Mutating a minibinder against a phage head-closure protein

The binder covers a patch of strands and adjoining loops near the N-terminus of a head-closure protein from an unclassified Caudoviricetes virus. This surface mixes hydrophobic side chains, charged groups and exposed backbone. All structures and effects on binding described here come from computer prediction, not from experiments.

Target sequence: MTCNTNQNIGLEWVAGDTEHFVINRLDPDRVPIDMTGMTATMSLRRKVTDQDAAITMTGEITISEGKIDFTASSTQTRSLAAGRRVAKYVYDCQISDGINVTTLVGGTVTVSLDVTR

Starting binder, 85 residues in three helices: SLFERQAERVIAEASRKLNGAGNRFVEIRRSPKLMRRFYRLMDRIGRKLKAFIAEAKARGNTRILAQLSNLWNFRNRLMSLAAQR

A model of the two together, with the target as the first chain:
Amino acid sequence: MTCNTNQNIGLEWVAGDTEHFVINRLDPDRVPIDMTGMTATMSLRRKVTDQDAAITMTGEITISEGKIDFTASSTQTRSLAAGRRVAKYVYDCQISDGINVTTLVGGTVTVSLDVTR
Amino acid sequence: SLFERQAERVIAEASRKLNGAGNRFVEIRRSPKLMRRFYRLMDRIGRKLKAFIAEAKARGNTRILAQLSNLWNFRNRLMSLAAQR
Repeated sequence: MTCNTNQNIGLEWVAGDTEHFVINRLDPDRVPIDMTGMTATMSLRRKVTDQDAAITMTGEITISEGKIDFTASSTQTRSLAAGRRVAKYVYDCQISDGINVTTLVGGTVTVSLDVTR
Repeated sequence: SLFERQAERVIAEASRKLNGAGNRFVEIRRSPKLMRRFYRLMDRIGRKLKAFIAEAKARGNTRILAQLSNLWNFRNRLMSLAAQR
């Protein structure tokens, strides 16, 4: 049985806005899963086969809350529009302890051009 | 075992439904009707996962418990995103 397949969530971001994506890692009793010493990374690519990510973000981990906060700056989200009204990206979020890498979630990010530029 | 077969069916169904909601999340957020259906779905999945998690714990079935807990966290991610403005 294949379990722990990639979990998918679609996101909508606005070019030029600062965007946040928060992942909580809690057990069923709402106790934080220990992420001490771990590194979290979120990458966006136009296609999964692209060699280079369009942007890569390092997650800010709050261990006591079991929380990972990914922030895309206004400059990064503006660059993702790439001169289009709507630009679509694939993404995933990974966590690493230096030995093992786990994909926590993935999906698409749809970036819409903002009104104010 | 019978429990494992039942749990694996629940895991497969929850995975399909959660990913379906996740893949359409932008569309769902824009529609009050779809949001109401989304919350009903999350509630039904949550009750089912909770029941099977309790049984997996009671049986000491760590493999099934891990799979159910993964889906519980996925459901909670969707719920948290739904609550954002």

Each variant is compared with the baseline, the best design up to that point. Mutations are always in the binder.

1. K57 in helix 2 forms a salt bridge with target D29. What does K57V do? Prediction: Binding is reduced. Valine makes no lasting contact with the target, and the lost charge pair is the likely cost.

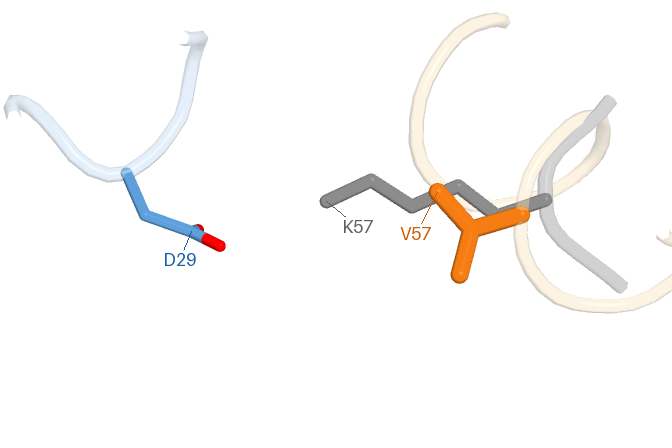
K57V beside target D29, with the old side chain in gray, the new one in orange and target residues in blue. Each close-up shows one of several predicted models, with close polar atoms joined by dashes; the text follows the consensus of the predictions, so the two can differ.

2. L78 in helix 3 rests against target I9. How does L78Y fare? Prediction: The modelled interface deteriorates sharply. No reliable binding arrangement emerges, perhaps because the large, polar-tipped ring cannot fit where leucine does.

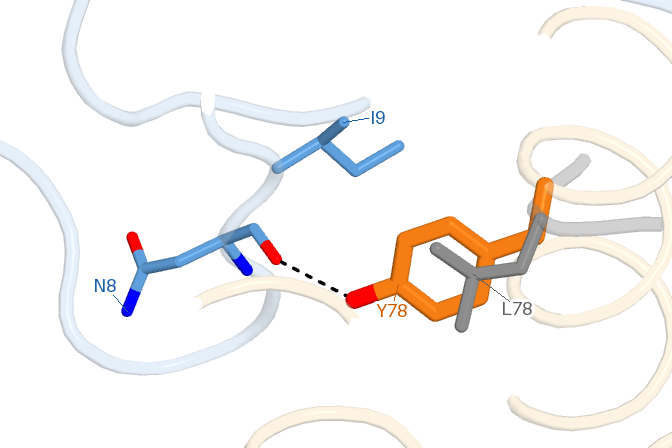
L78Y with target N8 and I9.

3. S69 in helix 3 only grazes target P28. What follows from S69Q? Prediction: The variant underperforms in silico. Glutamine just brushes target D27, and binder W72 gains contacts with that residue. Binder R77, however, now lies near target R25, and repulsion between them may explain the decline.

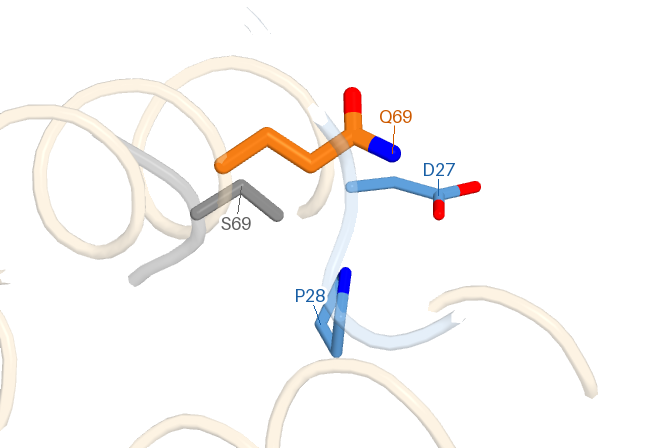
S69Q with target D27 and P28.

4. R77 in helix 3 hydrogen-bonds to target Q7 and lies against I9 and I23. What is the effect of R77Q? Prediction: The modelled interface improves greatly, making this the baseline. Glutamine hydrogen-bonds to the backbone of target V22 and N24 and still touches I23, while binder N73 and S80 gain hydrogen bonds to N24. A smaller, uncharged residue probably suits this partly hydrophobic site better.

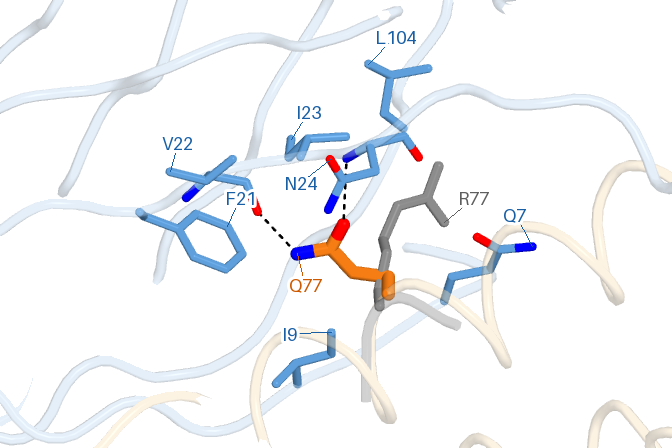
R77Q among target Q7, I9, V22, I23 and N24.

5. N76 in helix 3 has no persistent target contact. How does N76E compare? Prediction: Binding is reduced, although glutamate forms a salt bridge with target R30. The contacts do not account for the decline.

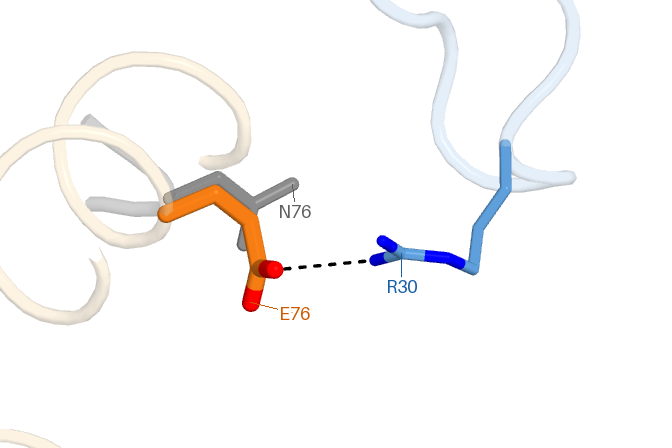
N76E with target R30.

6. N70 in helix 3 makes a backbone hydrogen bond with target Q7. What happens with N70Q? Prediction: Binding is essentially unchanged, and the baseline stays. The same bond persists, so the length of the amide side chain seems to matter little.

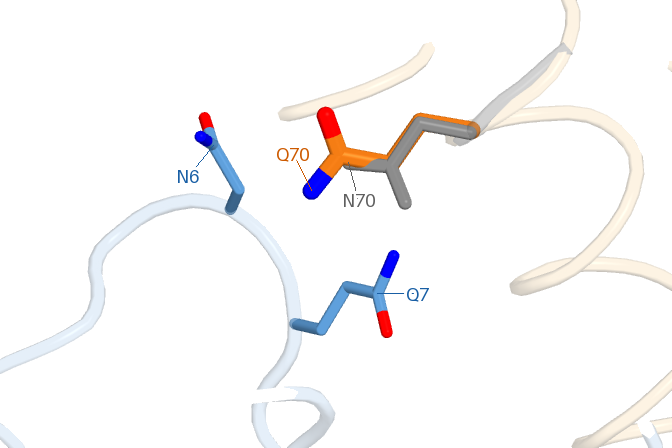
N70Q with target N6 and Q7.

7. N73 in helix 3 hydrogen-bonds to the backbone of target N24 and L26. What does N73D do? Prediction: The variant underperforms badly in silico. Aspartate only skims target R25 and L26. Binder W72 and N76 gain bonds to the L26 backbone, but binder K57 loses its salt bridge. A negative charge that cannot donate hydrogen bonds is probably costly against this stretch of backbone.

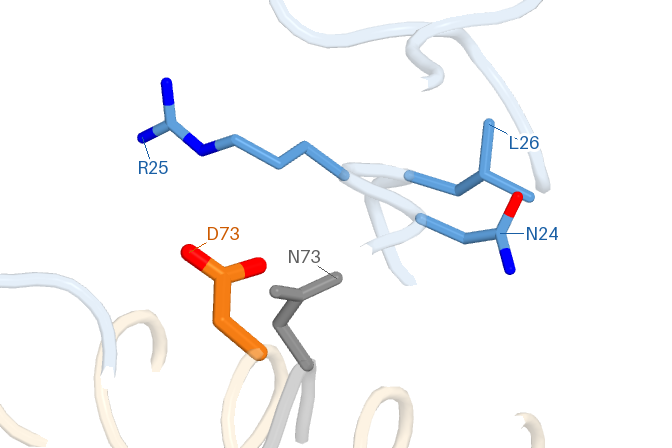
N73D with target N24, R25 and L26.

8. F74 in helix 3 sits against target Q7 and I9. How does F74W fare? Prediction: The modelled interface deteriorates severely. The binder finds no dependable placement, which suggests that the larger ring system does not fit.

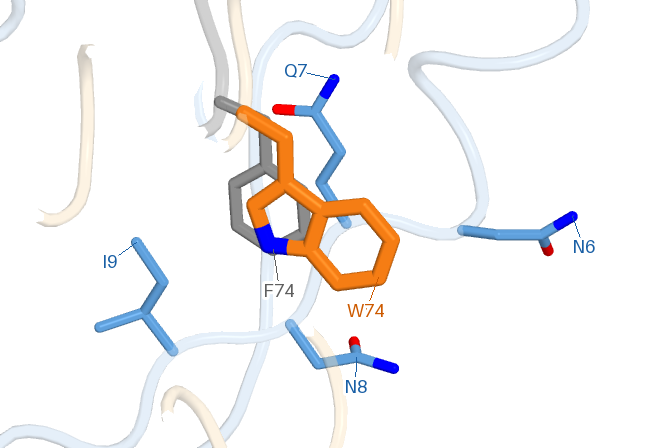
F74W with target N6, Q7, N8 and I9.

9. What does F74Q do at the same position, where phenylalanine covers target Q7 and I9? Prediction: Binding is reduced. Glutamine hydrogen-bonds to target T5 and Q7 but leaves I9, and binder N19 loses its bonds to the backbone of target N6 and N8. New packing by binder Q67 and Q77 does not compensate. The site seems to favor a hydrophobic group of about phenylalanine's size.

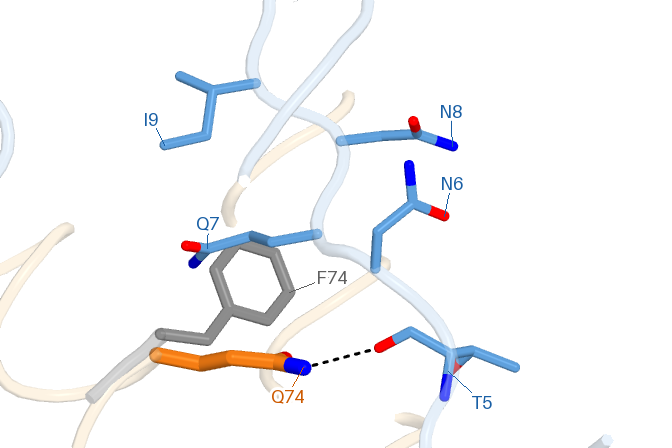
F74Q with target T5, Q7 and I9.

10. Q77 bonds to the backbone of target V22 and N24 and touches I23. What comes of Q77W? Prediction: Binding is greatly reduced. Tryptophan contacts target I23, N24 and V105 but makes neither hydrogen bond. Like arginine, it may be too large to let helix 3 settle against the strands.

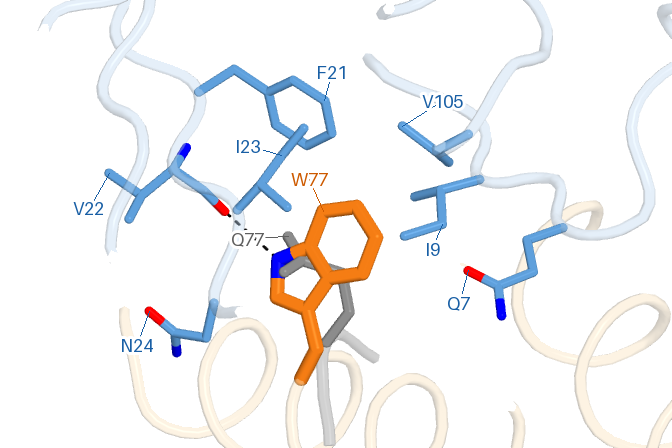
Q77W among target V22, I23, N24 and V105.

11. How does N73L compare with asparagine, which bonds to the backbone of target N24 and L26? Prediction: The variant outperforms in silico and becomes the baseline. Leucine nestles against target R25 and I33. Binder W72 gains contacts with target L26 and D27, and binder K50 reaches P28, though the K57 salt bridge disappears. Nonpolar packing apparently more than replaces the hydrogen bonds, something aspartate cannot offer.

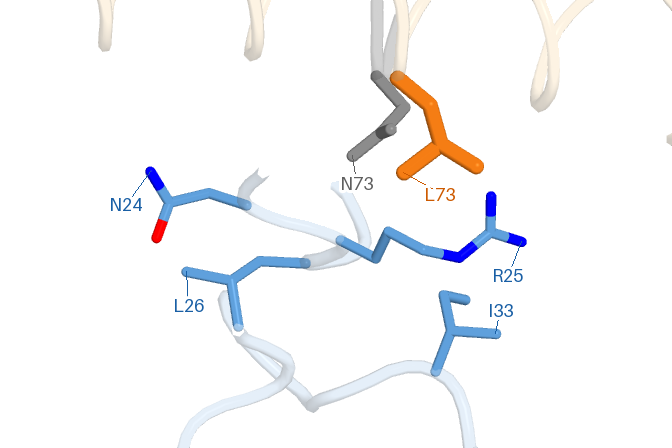
N73L with target N24, R25, L26 and I33.

12. Q77 now touches target I9 as well as I23 and bonds to the backbone of V22 and N24. What is the effect of Q77N? Prediction: Binding holds about level, so glutamine stays. Asparagine retains the I23 and N24 contacts. Binder S80 and Q84 gain bonds to the target backbone, while binder F25 and L81 lose contact with I9. These shifts may roughly cancel.

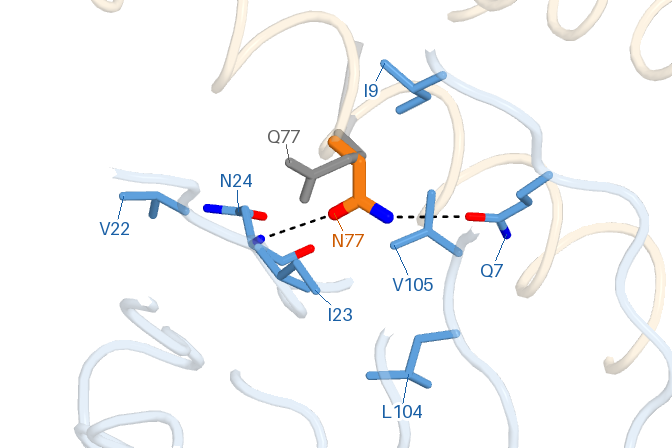
Q77N among target I9, V22, I23 and N24.

13. In the current baseline, N76 hydrogen-bonds to the backbone of target N24. What follows from N76D? Prediction: The modelled interface is neither better nor worse, and the mutation is not kept. Aspartate pairs with target R30, while binder I53 loses contact with target P28. As with glutamate, this salt bridge brings no net benefit.

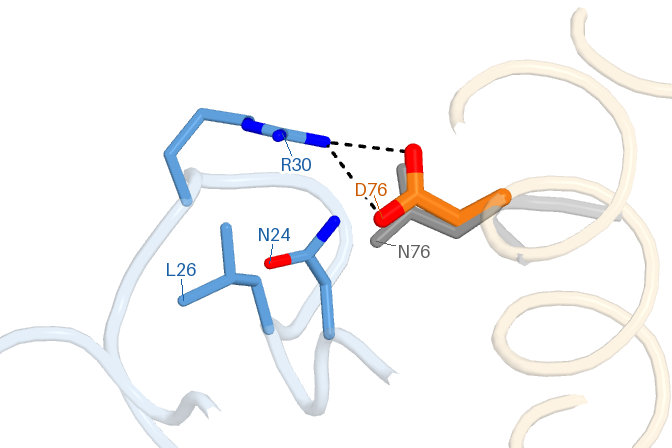
N76D with target N24, L26 and R30.

14. S80 in helix 3 hydrogen-bonds to target N24. How does S80L fare? Prediction: It performs on par with the baseline in silico, and serine remains. Leucine leans on target V22 and N24, while binder Q77 loses its bond to the N24 backbone. Packing seems to offset the lost hydrogen bonds.

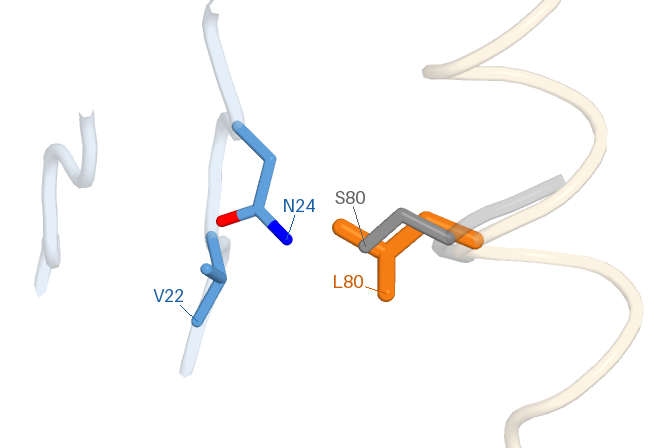
S80L with target V22 and N24.

15. R85, at the binder's C-terminus, forms a salt bridge with target E19. What does R85S do? Prediction: Binding is much the same, and arginine stays. Serine has no consistent target contact, so this charge pair at a presumably mobile chain end appears to contribute little.

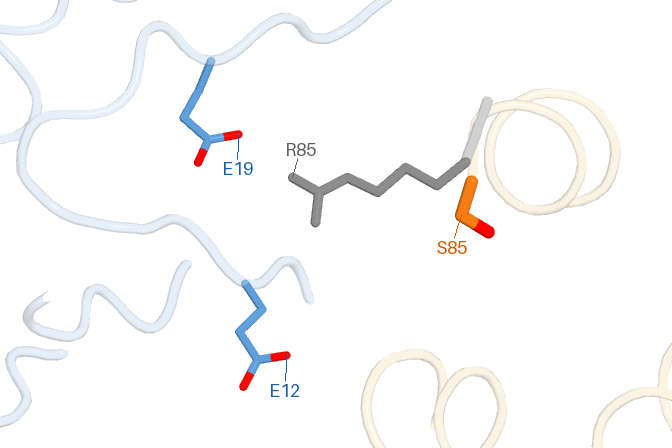
R85S with target E12 and E19.

16. G22 in helix 1 shares a backbone-to-backbone hydrogen bond with target G10. What happens with G22K? Prediction: The modelled interface deteriorates drastically, with no credible docked arrangement. Glycine probably lets the two backbones approach more closely than a lysine side chain allows.

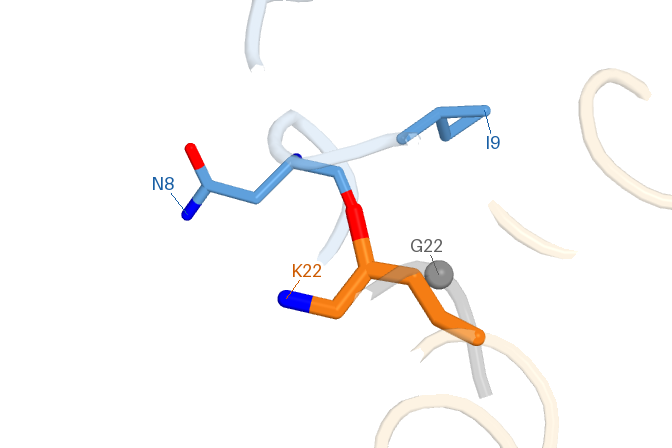
G22K with target N8 and I9.

17. Q77 touches target I9 and I23 and bonds to the backbone of V22 and N24. How does Q77I compare? Prediction: Binding is improved, giving a new baseline. Isoleucine fits among target I9, F21, I23 and V105. Binder S80 and Q84 gain bonds to the backbone of target V22 and H20, and binder V26 reaches G10, while binder N70 loses its bond to Q7. A compact hydrophobic side chain likely fills this site better than the amides do, without the bulk of arginine or tryptophan.

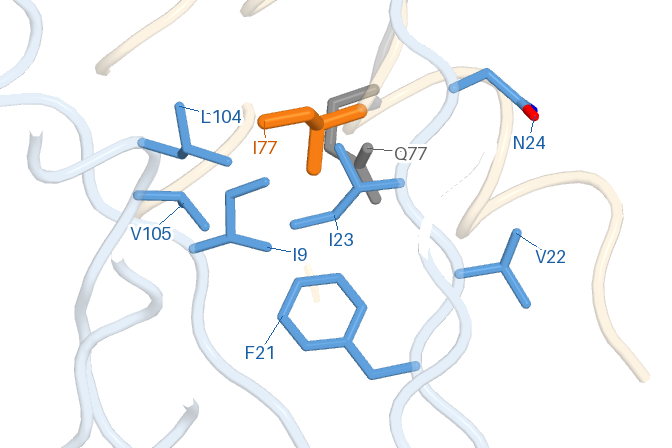
Q77I among target I9, F21, I23 and V105.

18. R63 in helix 3 makes no regular contact with the target. What is the effect of R63T? Prediction: Binding is effectively unchanged, and the baseline stands. Threonine also stays clear of the target, as expected for a position outside the interface.

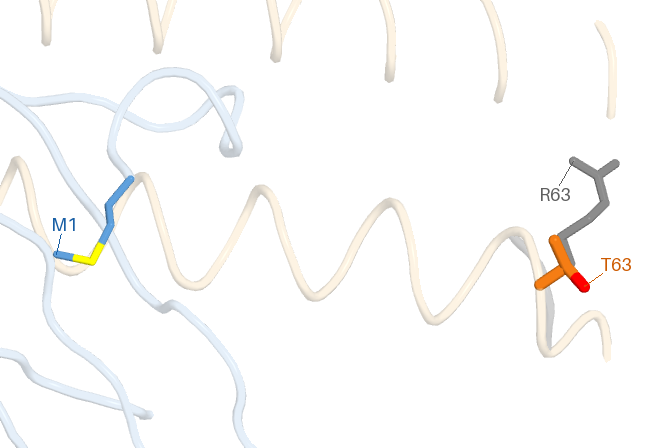
R63T with target M1.

The best design overall carries N73L and R77I, the latter reached by way of glutamine. It far outperforms the starting binder in silico, and its interface is predicted with confidence.

Final binder: SLFERQAERVIAEASRKLNGAGNRFVEIRRSPKLMRRFYRLMDRIGRKLKAFIAEAKARGNTRILAQLSNLWLFRNILMSLAAQR

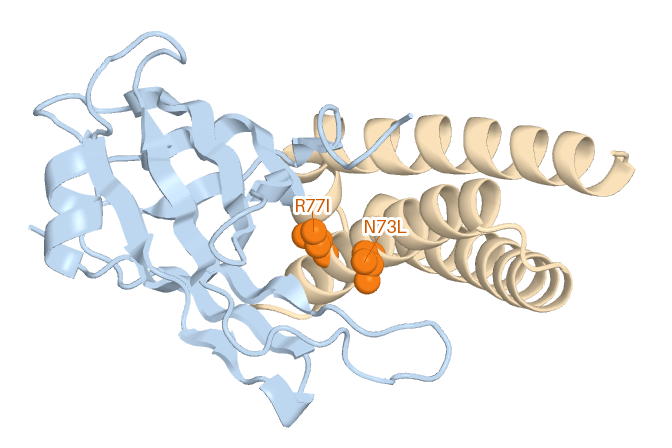
The final complex, with the target in pale blue, the binder in pale orange and the side chains that differ from the start as orange spheres.

For this target, the predictions favor a hydrophobic core centered on target I9, covered by binder F25, F74, I77, L78 and L81. Position 77 does best with a compact nonpolar side chain that also reaches target F21, I23 and V105, and position 73 with leucine against target R25 and I33. Glycine at binder position 22 appears to preserve the close backbone contact with target G10.

Around this core, binder W72, N76, S80 and Q84 hydrogen-bond to exposed target backbone, binder K50, I53 and W72 cover target P28, and binder R30 pairs with target E12. Positions 63, 70, 80 and 85 tolerate the substitutions tried. The predictions argue against larger side chains at 22, 69, 74 and 78, arginine or tryptophan at 77, glutamine at 74 and a negative charge at 73. Valine at 57 is unfavorable where lysine pairs with target D29, yet adding a salt bridge from position 76 to target R30 yields no predicted gain.